Scientist: We have a minibinder against flavodoxin. The target sequence is: MSKSLIIYFSRADENYAVGYIEKGNTEITAEYVQELTGADMFKVEPLVPYSAEYNKCIEEAKVRVGNAPIKEELPDISEYDTVFVMSPIYWGTYAPEVETAIEGVDFSGKTIRVISTHEGSGLGSMVSDVKNICKGANVDSRGLAIKGTQVKDSKKIIQAWL

The starting binder is: MSEQRRRIFEADRKMSALLKKAGYKSIEEFFSQVNFSDEEAALKAFENALANYGTPSSEEYEDEFIEYVRFRRGF

Predicted starting complex, target first:
């Protein structure tokens, strides 16, 4: 029986006062994937939270490229056959903290599926970057990009893509 | 670092330098003053900044700026 894991980073977007307790777009998307697949979830959490202001978050993400510590490392993933790697697009690909979470982890023999959330950048280079960092994995080249404005209504799109 | 991210960082440095010459302390300051979801308004603000500083606008600068705005909106 196939077992799946969702590895995701999410930040509640600073939309004007949409509610500071609202879930970020990637977390909503990940919950839909979990509902549809029964996957376990691992949330990648930055050691230092991103600023709530969008322009500050943009600059913080730039500075963190290559040095983005996270609160907890992935657990033993040997039991999982399929892994979903999910992130908003930050500077053209996954968030720097996602890189930290997956770098150096053994994904050999696993199927990796990629989902981005975005405000216009689509997938960026996220699929190819996941292929490059997760050597030996079977990375599905058909990634899914979900624009933030469509996230809440995306469950059927996700189901059809699965 | 991916090639696409390197290109985006280079575009960011170019736009930052150009806006600093036009009198902004940073690209963050410029974008705090414009609605970059409105590409026409952002472009007009950019053109006004260049004109005010005496830097001639060009299709090259305008095209690069619009691409950068689209990136920054969806970074």
């Amino acid at each position: 029986m196939s077992k799946s894991l969702i590895i995701y980073f999410s930040r509640a977007d600073e939309n004007y006062a949409v509610g500071y307790i609202e879930k970020g777009n990637t977390e909503i998307t990940a919950e839909y994937v979990q509902e549809l697949t029964g996957a376990d979830m691992f949330k990648v959490e930055p050691l230092v939270p991103y600023s709530a202001e969008y322009n500050k978050c943009i600059e913080e993400a730039k500075v963190r490229v290559g040095n983005a510590p996270i609160k907890e490392e992935l657990p033993d993933i040997s039991e999982y056959d399929t892994v979903f790697v999910m992130s908003p697009i930050y500077w053209g690909t996954y968030a720097p903290e996602v890189e930290t979470a997956i770098e150096g982890v053994d994904f050999s023999g696993k199927t990796i599926r990629v989902i981005s959330t975005h405000e216009g950048s689509g997938l960026g280079s996220m699929v190819s970057d996941v292929k490059n960092i997760c050597k030996g994995a079977n990375v599905d080249s058909r990634g899914l990009a979900i624009k933030g404005t469509q996230v809440k209504d995306s469950k059927k799109i996700i189901q059809a893509w699965l | 670092m991916s090639e696409q991210r390197r290109r985006i960082f280079e575009a960011d440095r170019k736009m930052s330098a150009l806006l600093k010459k036009a009198g902004y302390k940073s690209i963050e300051e410029f974008f705090s003053q414009v609605n970059f979801s409105d590409e026409e308004a952002a472009l007009k603000a950019f053109e006004n900044a260049l004109a005010n500083y005496g830097t001639p606008s060009s299709e090259e600068y305008e095209d690069e700026f619009i691409e950068y705005v689209r990136f920054r909106r969806g970074f």

How does it sit?

Colleague: The binder's first helix and C-terminal tail meet around target Trp91, which binder Ile8, Phe9, Phe71 and Phe75 all touch. Binder Arg5 hydrogen-bonds to the backbone of target Tyr90, Trp91 and Tyr94, and binder Asp12 forms a salt bridge with target Lys62. All structures and outcomes here are model predictions, untested by experiment.

Scientist: Take that design as the reference. In the first trial, does S2T+Q4R+F9E+R72K leave predicted binding intact?

Colleague: Yes, predicted binding is essentially untouched, so the reference stays. The pose shifts, and Glu9 gives up Phe9's packing on target Lys62, Val65 and Trp91. However, Arg4 takes over Arg5's bonds to the target's Tyr90 and Tyr94 backbone, and binder Arg7 pairs with target Asp129. Gains and losses seem to cancel.

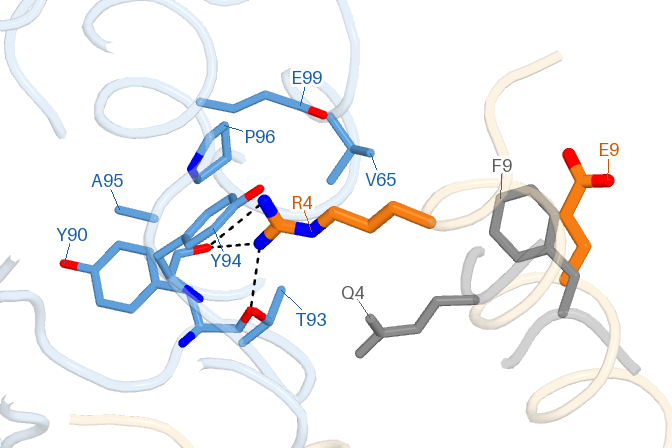
Q4R and F9E near target Val65, Tyr90 and Tyr94, with old side chains gray, new ones orange and target residues blue. The close-ups each come from a single predicted structure, whose polar contacts are dashed; the text counts only contacts that most of the models share.

Scientist: Suppose D12S+F75S were introduced. What would happen?

Colleague: Binding is expected to weaken greatly, and no reliable pose emerges. Serine can replace neither Asp12's salt bridge nor Phe75's packing against target Tyr54, Ile58, Tyr90 and Trp91. Either loss could contribute.

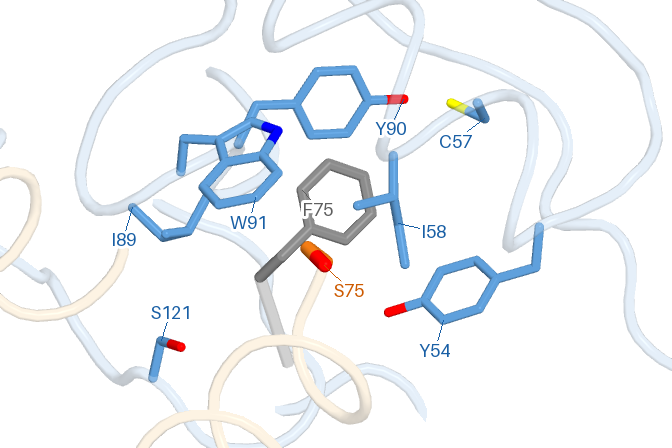
F75S laid onto the earlier pose, beside target Tyr54, Ile58 and Trp91.

Scientist: Does Q4L+E28F+R73P+F75S gain or lose predicted affinity?

Colleague: It gains a great deal of predicted affinity and becomes the reference. The pose shifts, and Pro73 now packs on target Ile58, Tyr90 and Trp91, where Phe75 used to lie. Ser75 moves to hydrogen-bond with target Asn25 and Glu119. Leu4 rests on target Gly92, Gly124 and Ser125, and Phe28 on Asn55 and Lys56. Proline filling the vacated hydrophobic patch may explain why F75S is tolerated here, though no mutation is isolated.

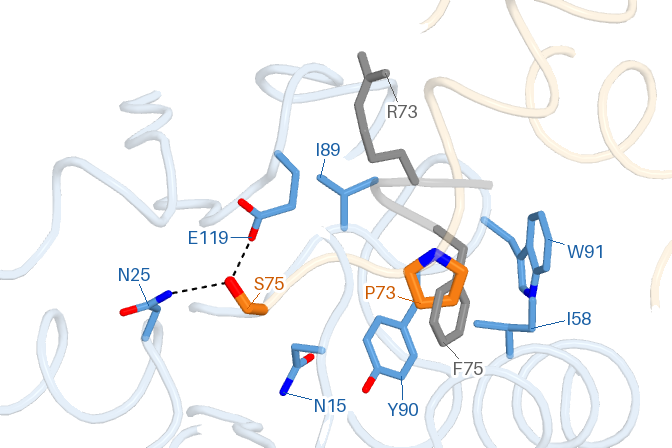
F75S and R73P among target Asn25, Ile58, Trp91 and Glu119.

Scientist: Following R70H+F71R, how does the binder compare with the reference?

Colleague: It is predicted to bind far worse, with no dependable pose. At the end of the binder's fourth helix, Arg70 lay against target Gly120 and Ser121, and Phe71 against Gly92, Ser121 and Gly124. Glycine-rich surfaces let a flat ring come close, so a flexible, charged arginine may be a poor substitute.

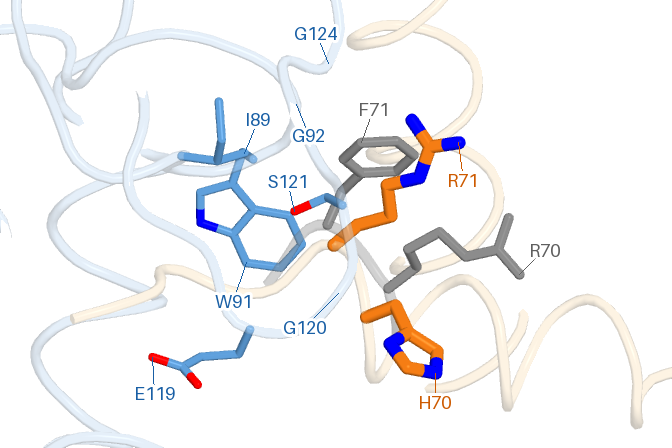
F71R and R70H near target Gly92, Gly120, Ser121 and Gly124.

Scientist: Is R5Q+F36Y+R70Q+P73I predicted to bind less well?

Colleague: Yes, weaker binding is predicted. Gln5 keeps the bond to target Trp91 but drops those to Tyr90 and Tyr94. Ile73 leaves the hydrophobic patch for target Tyr16 and Glu119, while Gln70 packs as before. Tyr36 gains contacts with target Tyr16, Tyr54 and Asn55, apparently too little to compensate.

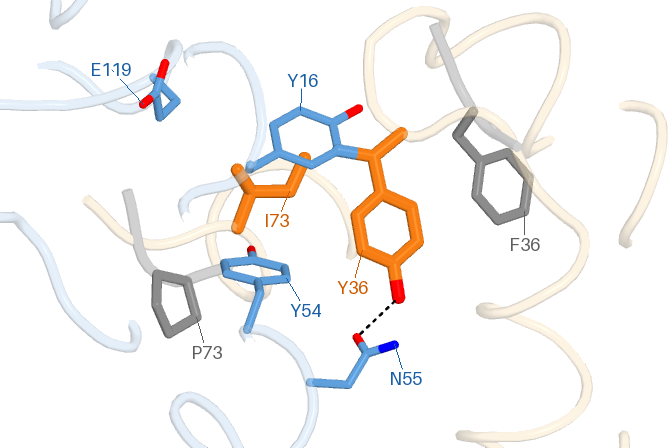
P73I and F36Y near target Tyr16, Tyr54, Asn55 and Glu119.

Scientist: If S2A+I8P were made, would the binder be expected to lose grip?

Colleague: Yes, its modelled grip loosens sharply, leaving the pose uncertain. Alanine lacks the hydroxyl of Ser2, which was hydrogen-bonded to target Ser125. Ile8 packed on target Trp91 from within the first helix, which proline probably distorts because it has no backbone NH.

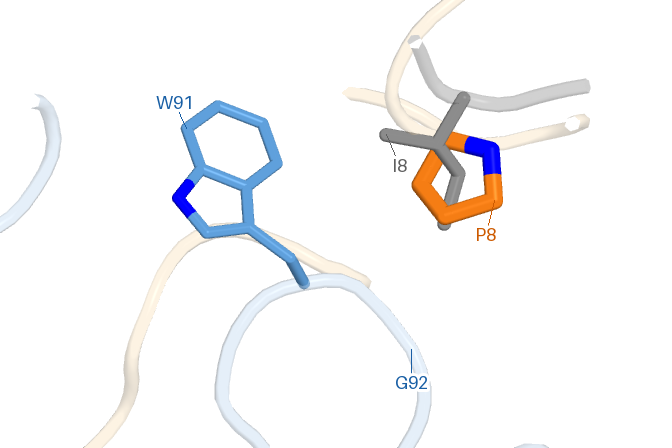
I8P beside target Trp91 and Gly92.

Scientist: Does F36W+R70W leave predicted binding intact?

Colleague: No, it severely impairs predicted binding. Yet Trp36 packs on target Tyr16, which Phe36 only grazed, and Trp70 still meets Gly120 and bonds through its backbone to Ser121. The contacts don't explain this loss.

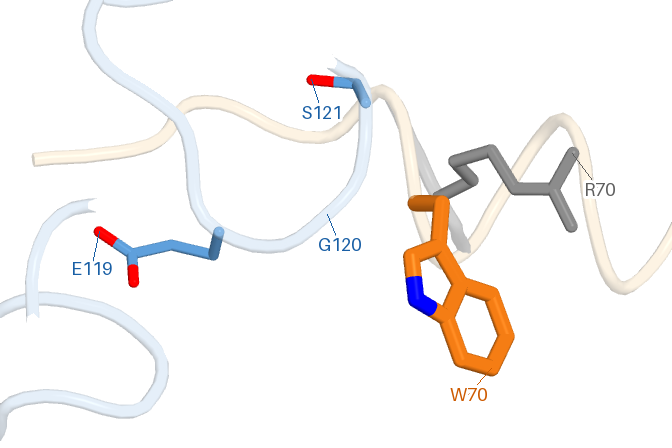
R70W beside target Glu119, Gly120 and Ser121.

Scientist: What would happen with F36E+F71Y+P73T+S75N?

Colleague: Binding is expected to weaken drastically, and the model cannot place the binder with confidence. Threonine removes the Pro73 ring from target Ile58, Tyr90 and Trp91, and asparagine may disturb Ser75's hydrogen bonds. Glu36 adds charge and Tyr71 a hydroxyl, so the cause cannot be singled out.

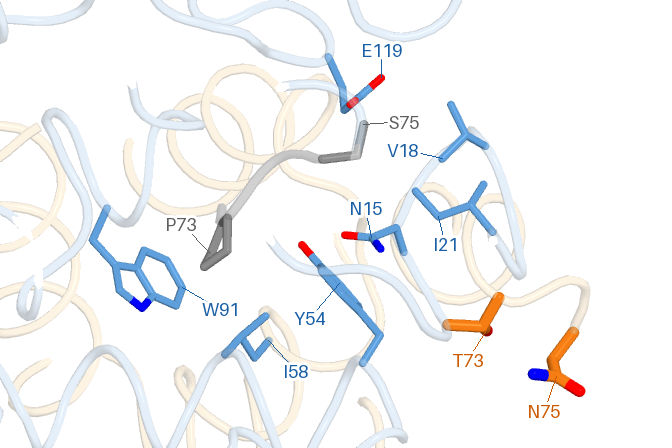
S75N and P73T laid onto the earlier pose, near target Asn15, Ile58, Trp91 and Glu119.

Scientist: Does F71Y+S75A gain or lose predicted affinity?

Colleague: Neither; predicted affinity is conserved, and the reference stays. Tyr71 reproduces the phenylalanine's contacts, so it probably wasn't the main problem in the previous trial. Ala75 loses the bonds to target Asn25 and Glu119, but still touches Asn15 and Asn25 and gains a backbone bond to Thr117. The serine hydroxyl looks dispensable.

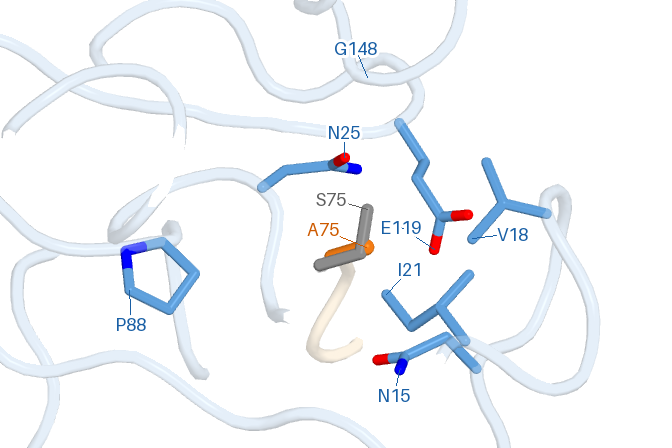
S75A near target Asn15, Asn25 and Glu119.

Scientist: Following L4S+F9E+R70Q+P73F, how does the binder compare?

Colleague: It is predicted to bind much worse than the reference. The pose shifts, Ser4 and Gln70 only brush the target, and Glu9 makes no lasting contact. Phe73 keeps target Ile58 but trades Tyr90 and Trp91 for Tyr16, and binder Arg5 loses its bonds to Tyr90 and Trp91. F9E was tolerated in the first trial, perhaps because Arg4 supplied bonds that Ser4 does not.

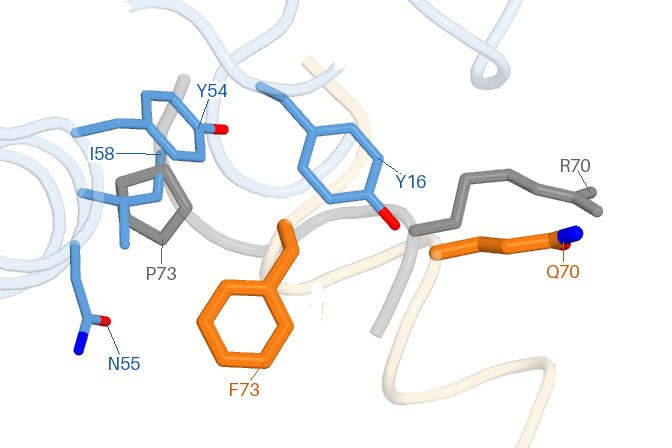
P73F and R70Q, with target Tyr16, Tyr54, Asn55 and Ile58.

Scientist: Is F36Q+A42M expected to bind less well?

Colleague: No; better binding is predicted, and this becomes the reference. In a binder loop, Gln36 packs on target Tyr54 and hydrogen-bonds to Asn55. From the third helix, Met42 reaches target Tyr16, which the short alanine did not, and binder Val69 joins it. Both mutations plausibly help, pairing an amide with an amide and a nonpolar chain with a ring.

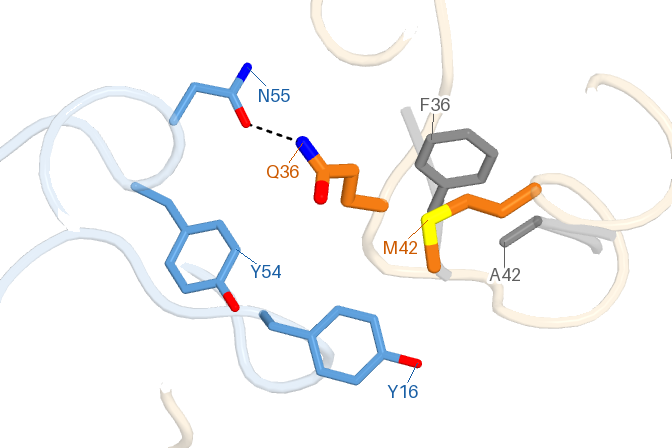
F36Q and A42M beside target Tyr16, Tyr54 and Asn55.

Scientist: If F9L+G74S were made, would the binder be expected to lose grip?

Colleague: Yes, its predicted grip loosens greatly, with no trustworthy pose. Leucine offers less surface than Phe9 to target Lys62, Val65 and Trp91. In the tail, Gly74 made a backbone-to-backbone hydrogen bond with target Ile89. Any side chain there might crowd the target or restrict the tail's shape.

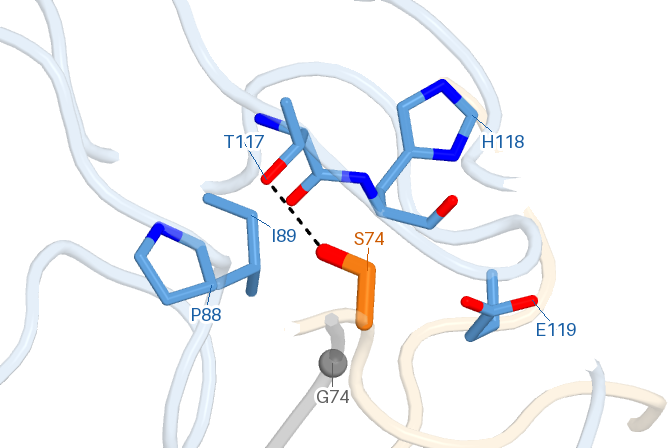
G74S near target Pro88, Ile89 and Glu119.

Scientist: Does L4Y+E39L+F71L+G74R leave predicted binding intact?

Colleague: No, predicted binding is badly impaired and the placement is unresolved. Leu39 cannot keep Glu39's hydrogen bond to target Tyr16, and Leu71 removes the ring from the glycine-rich surface. Tyr4 adds bulk where Leu4 lay, and Arg74 much more beside target Ile89. Any could contribute.

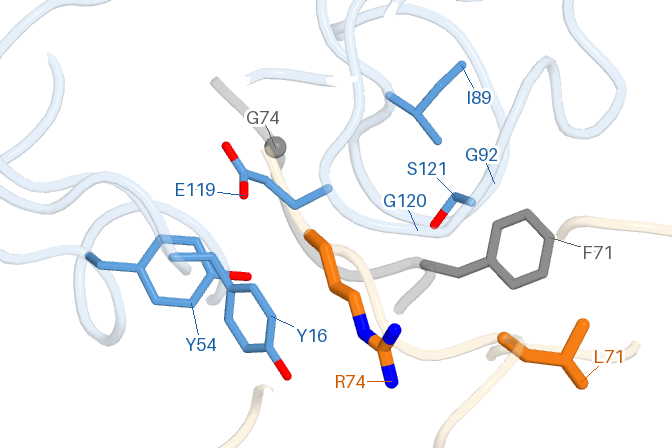
G74R and F71L near target Ile89, Gly92, Glu119 and Ser121.

Scientist: Suppose F9W+Q36W+V69E+G74E were introduced.

Colleague: Binding is predicted to be far weaker, and no convincing pose appears. Trp9 enlarges a ring already packed against the target, Trp36 removes the amide that met target Asn55, and Glu69 puts charge against Tyr16. Glu74 may be both crowded and repelled by target Glu119.

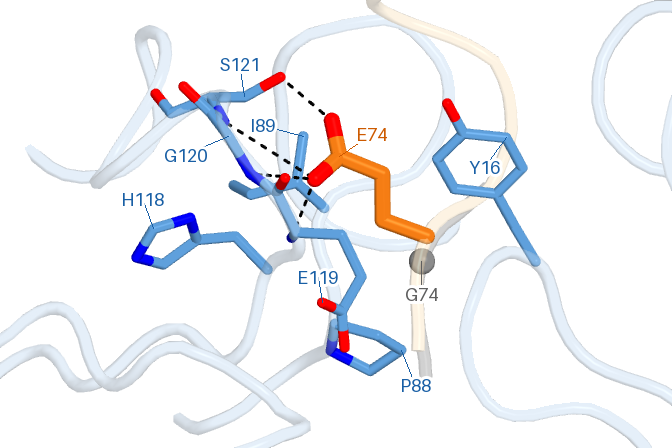
G74E near target Ile89, Glu119 and Gly120.

Scientist: Does D12S+G74S gain or lose predicted affinity?

Colleague: It loses much of its predicted affinity and has no settled pose. Ser12 removes the salt bridge to target Lys62, and Ser74 adds a side chain beside Ile89. Each also appeared in an earlier heavy loss, but neither appears alone.

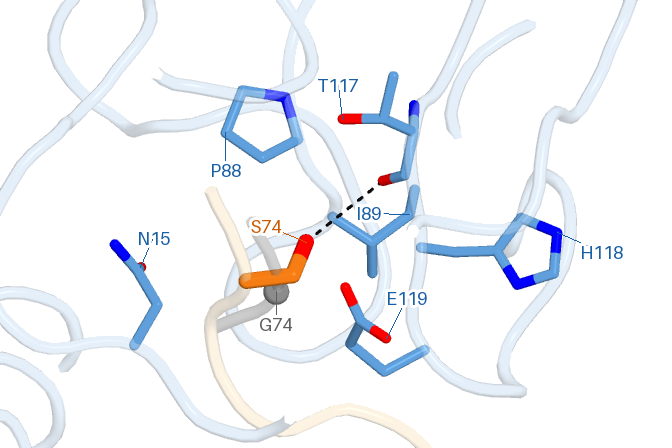
G74S beside target Pro88, Ile89 and Thr117.

Scientist: Following F71N+G74S, how does the binder compare?

Colleague: It is expected to bind far worse, again without a reliable pose. Small, polar asparagine probably cannot cover target Gly92, Ser121 and Gly124 as Phe71 did. G74S now accompanies large losses with different partners, which strengthens suspicion of it.

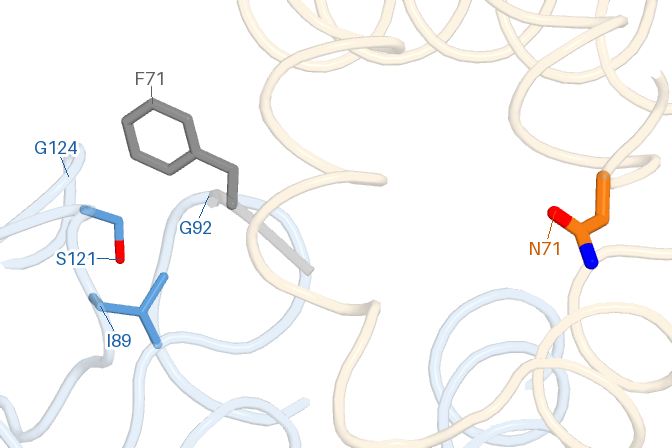
F71N laid onto the earlier pose, near target Gly92, Ser121 and Gly124.

Scientist: Is S2W+D12L+M42K+G74V predicted to bind less well?

Colleague: Yes, much weaker binding is predicted, and the pose is undetermined. The mutations remove the hydroxyl near target Ser125 and the charge facing Lys62, and put lysine where methionine met Tyr16. Branched Val74 may also obstruct the backbone bond with target Ile89.

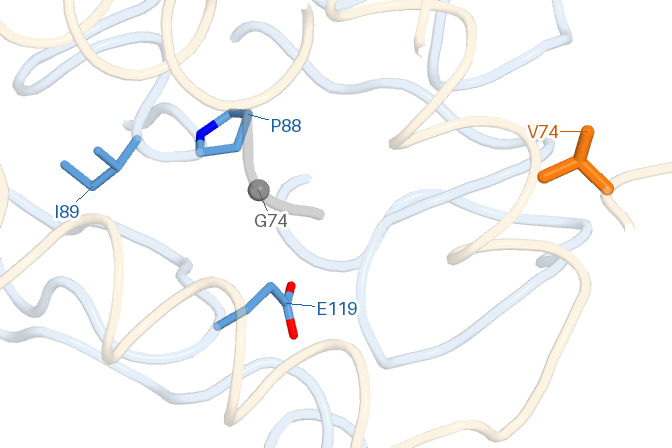
G74V laid onto the earlier pose, beside target Pro88, Ile89 and Glu119.

Scientist: Which design is best overall?

Colleague: The one carrying Q4L+E28F+F36Q+A42M+R73P+F75S. It is predicted to bind far better than the start, with a confidently modelled interface. Its sequence is: MSELRRRIFEADRKMSALLKKAGYKSIFEFFSQVNQSDEEAMLKAFENALANYGTPSSEEYEDEFIEYVRFRPGS

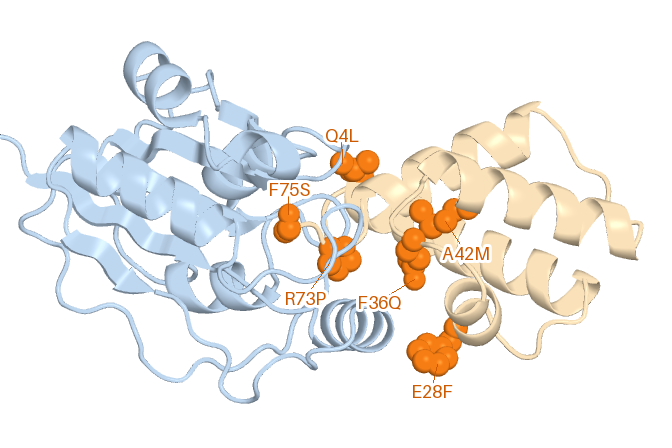
The final complex, with the target pale blue, the binder pale orange and side chains that differ from the start as orange spheres.

Scientist: So what does this target want from a binder?

Colleague: The predictions favor nonpolar cover around target Trp91, from binder Ile8, Phe9 and Pro73, with Arg5 bonding to the nearby backbone. On the target's glycine-rich surface they favor Leu4 and a phenylalanine or tyrosine at 71. The tail does best with glycine at 74 and, alongside Pro73, a small serine or alanine at 75. Around the edge, they favor Asp12 facing target Lys62, Gln36 facing Asn55, and Met42 and Val69 against Tyr16.

They argue against proline within the first helix, replacing Pro73, losing the ring at 71, removing the charge at 12, and adding any side chain at 74. Since mutations always came in groups, each of these preferences remains an inference.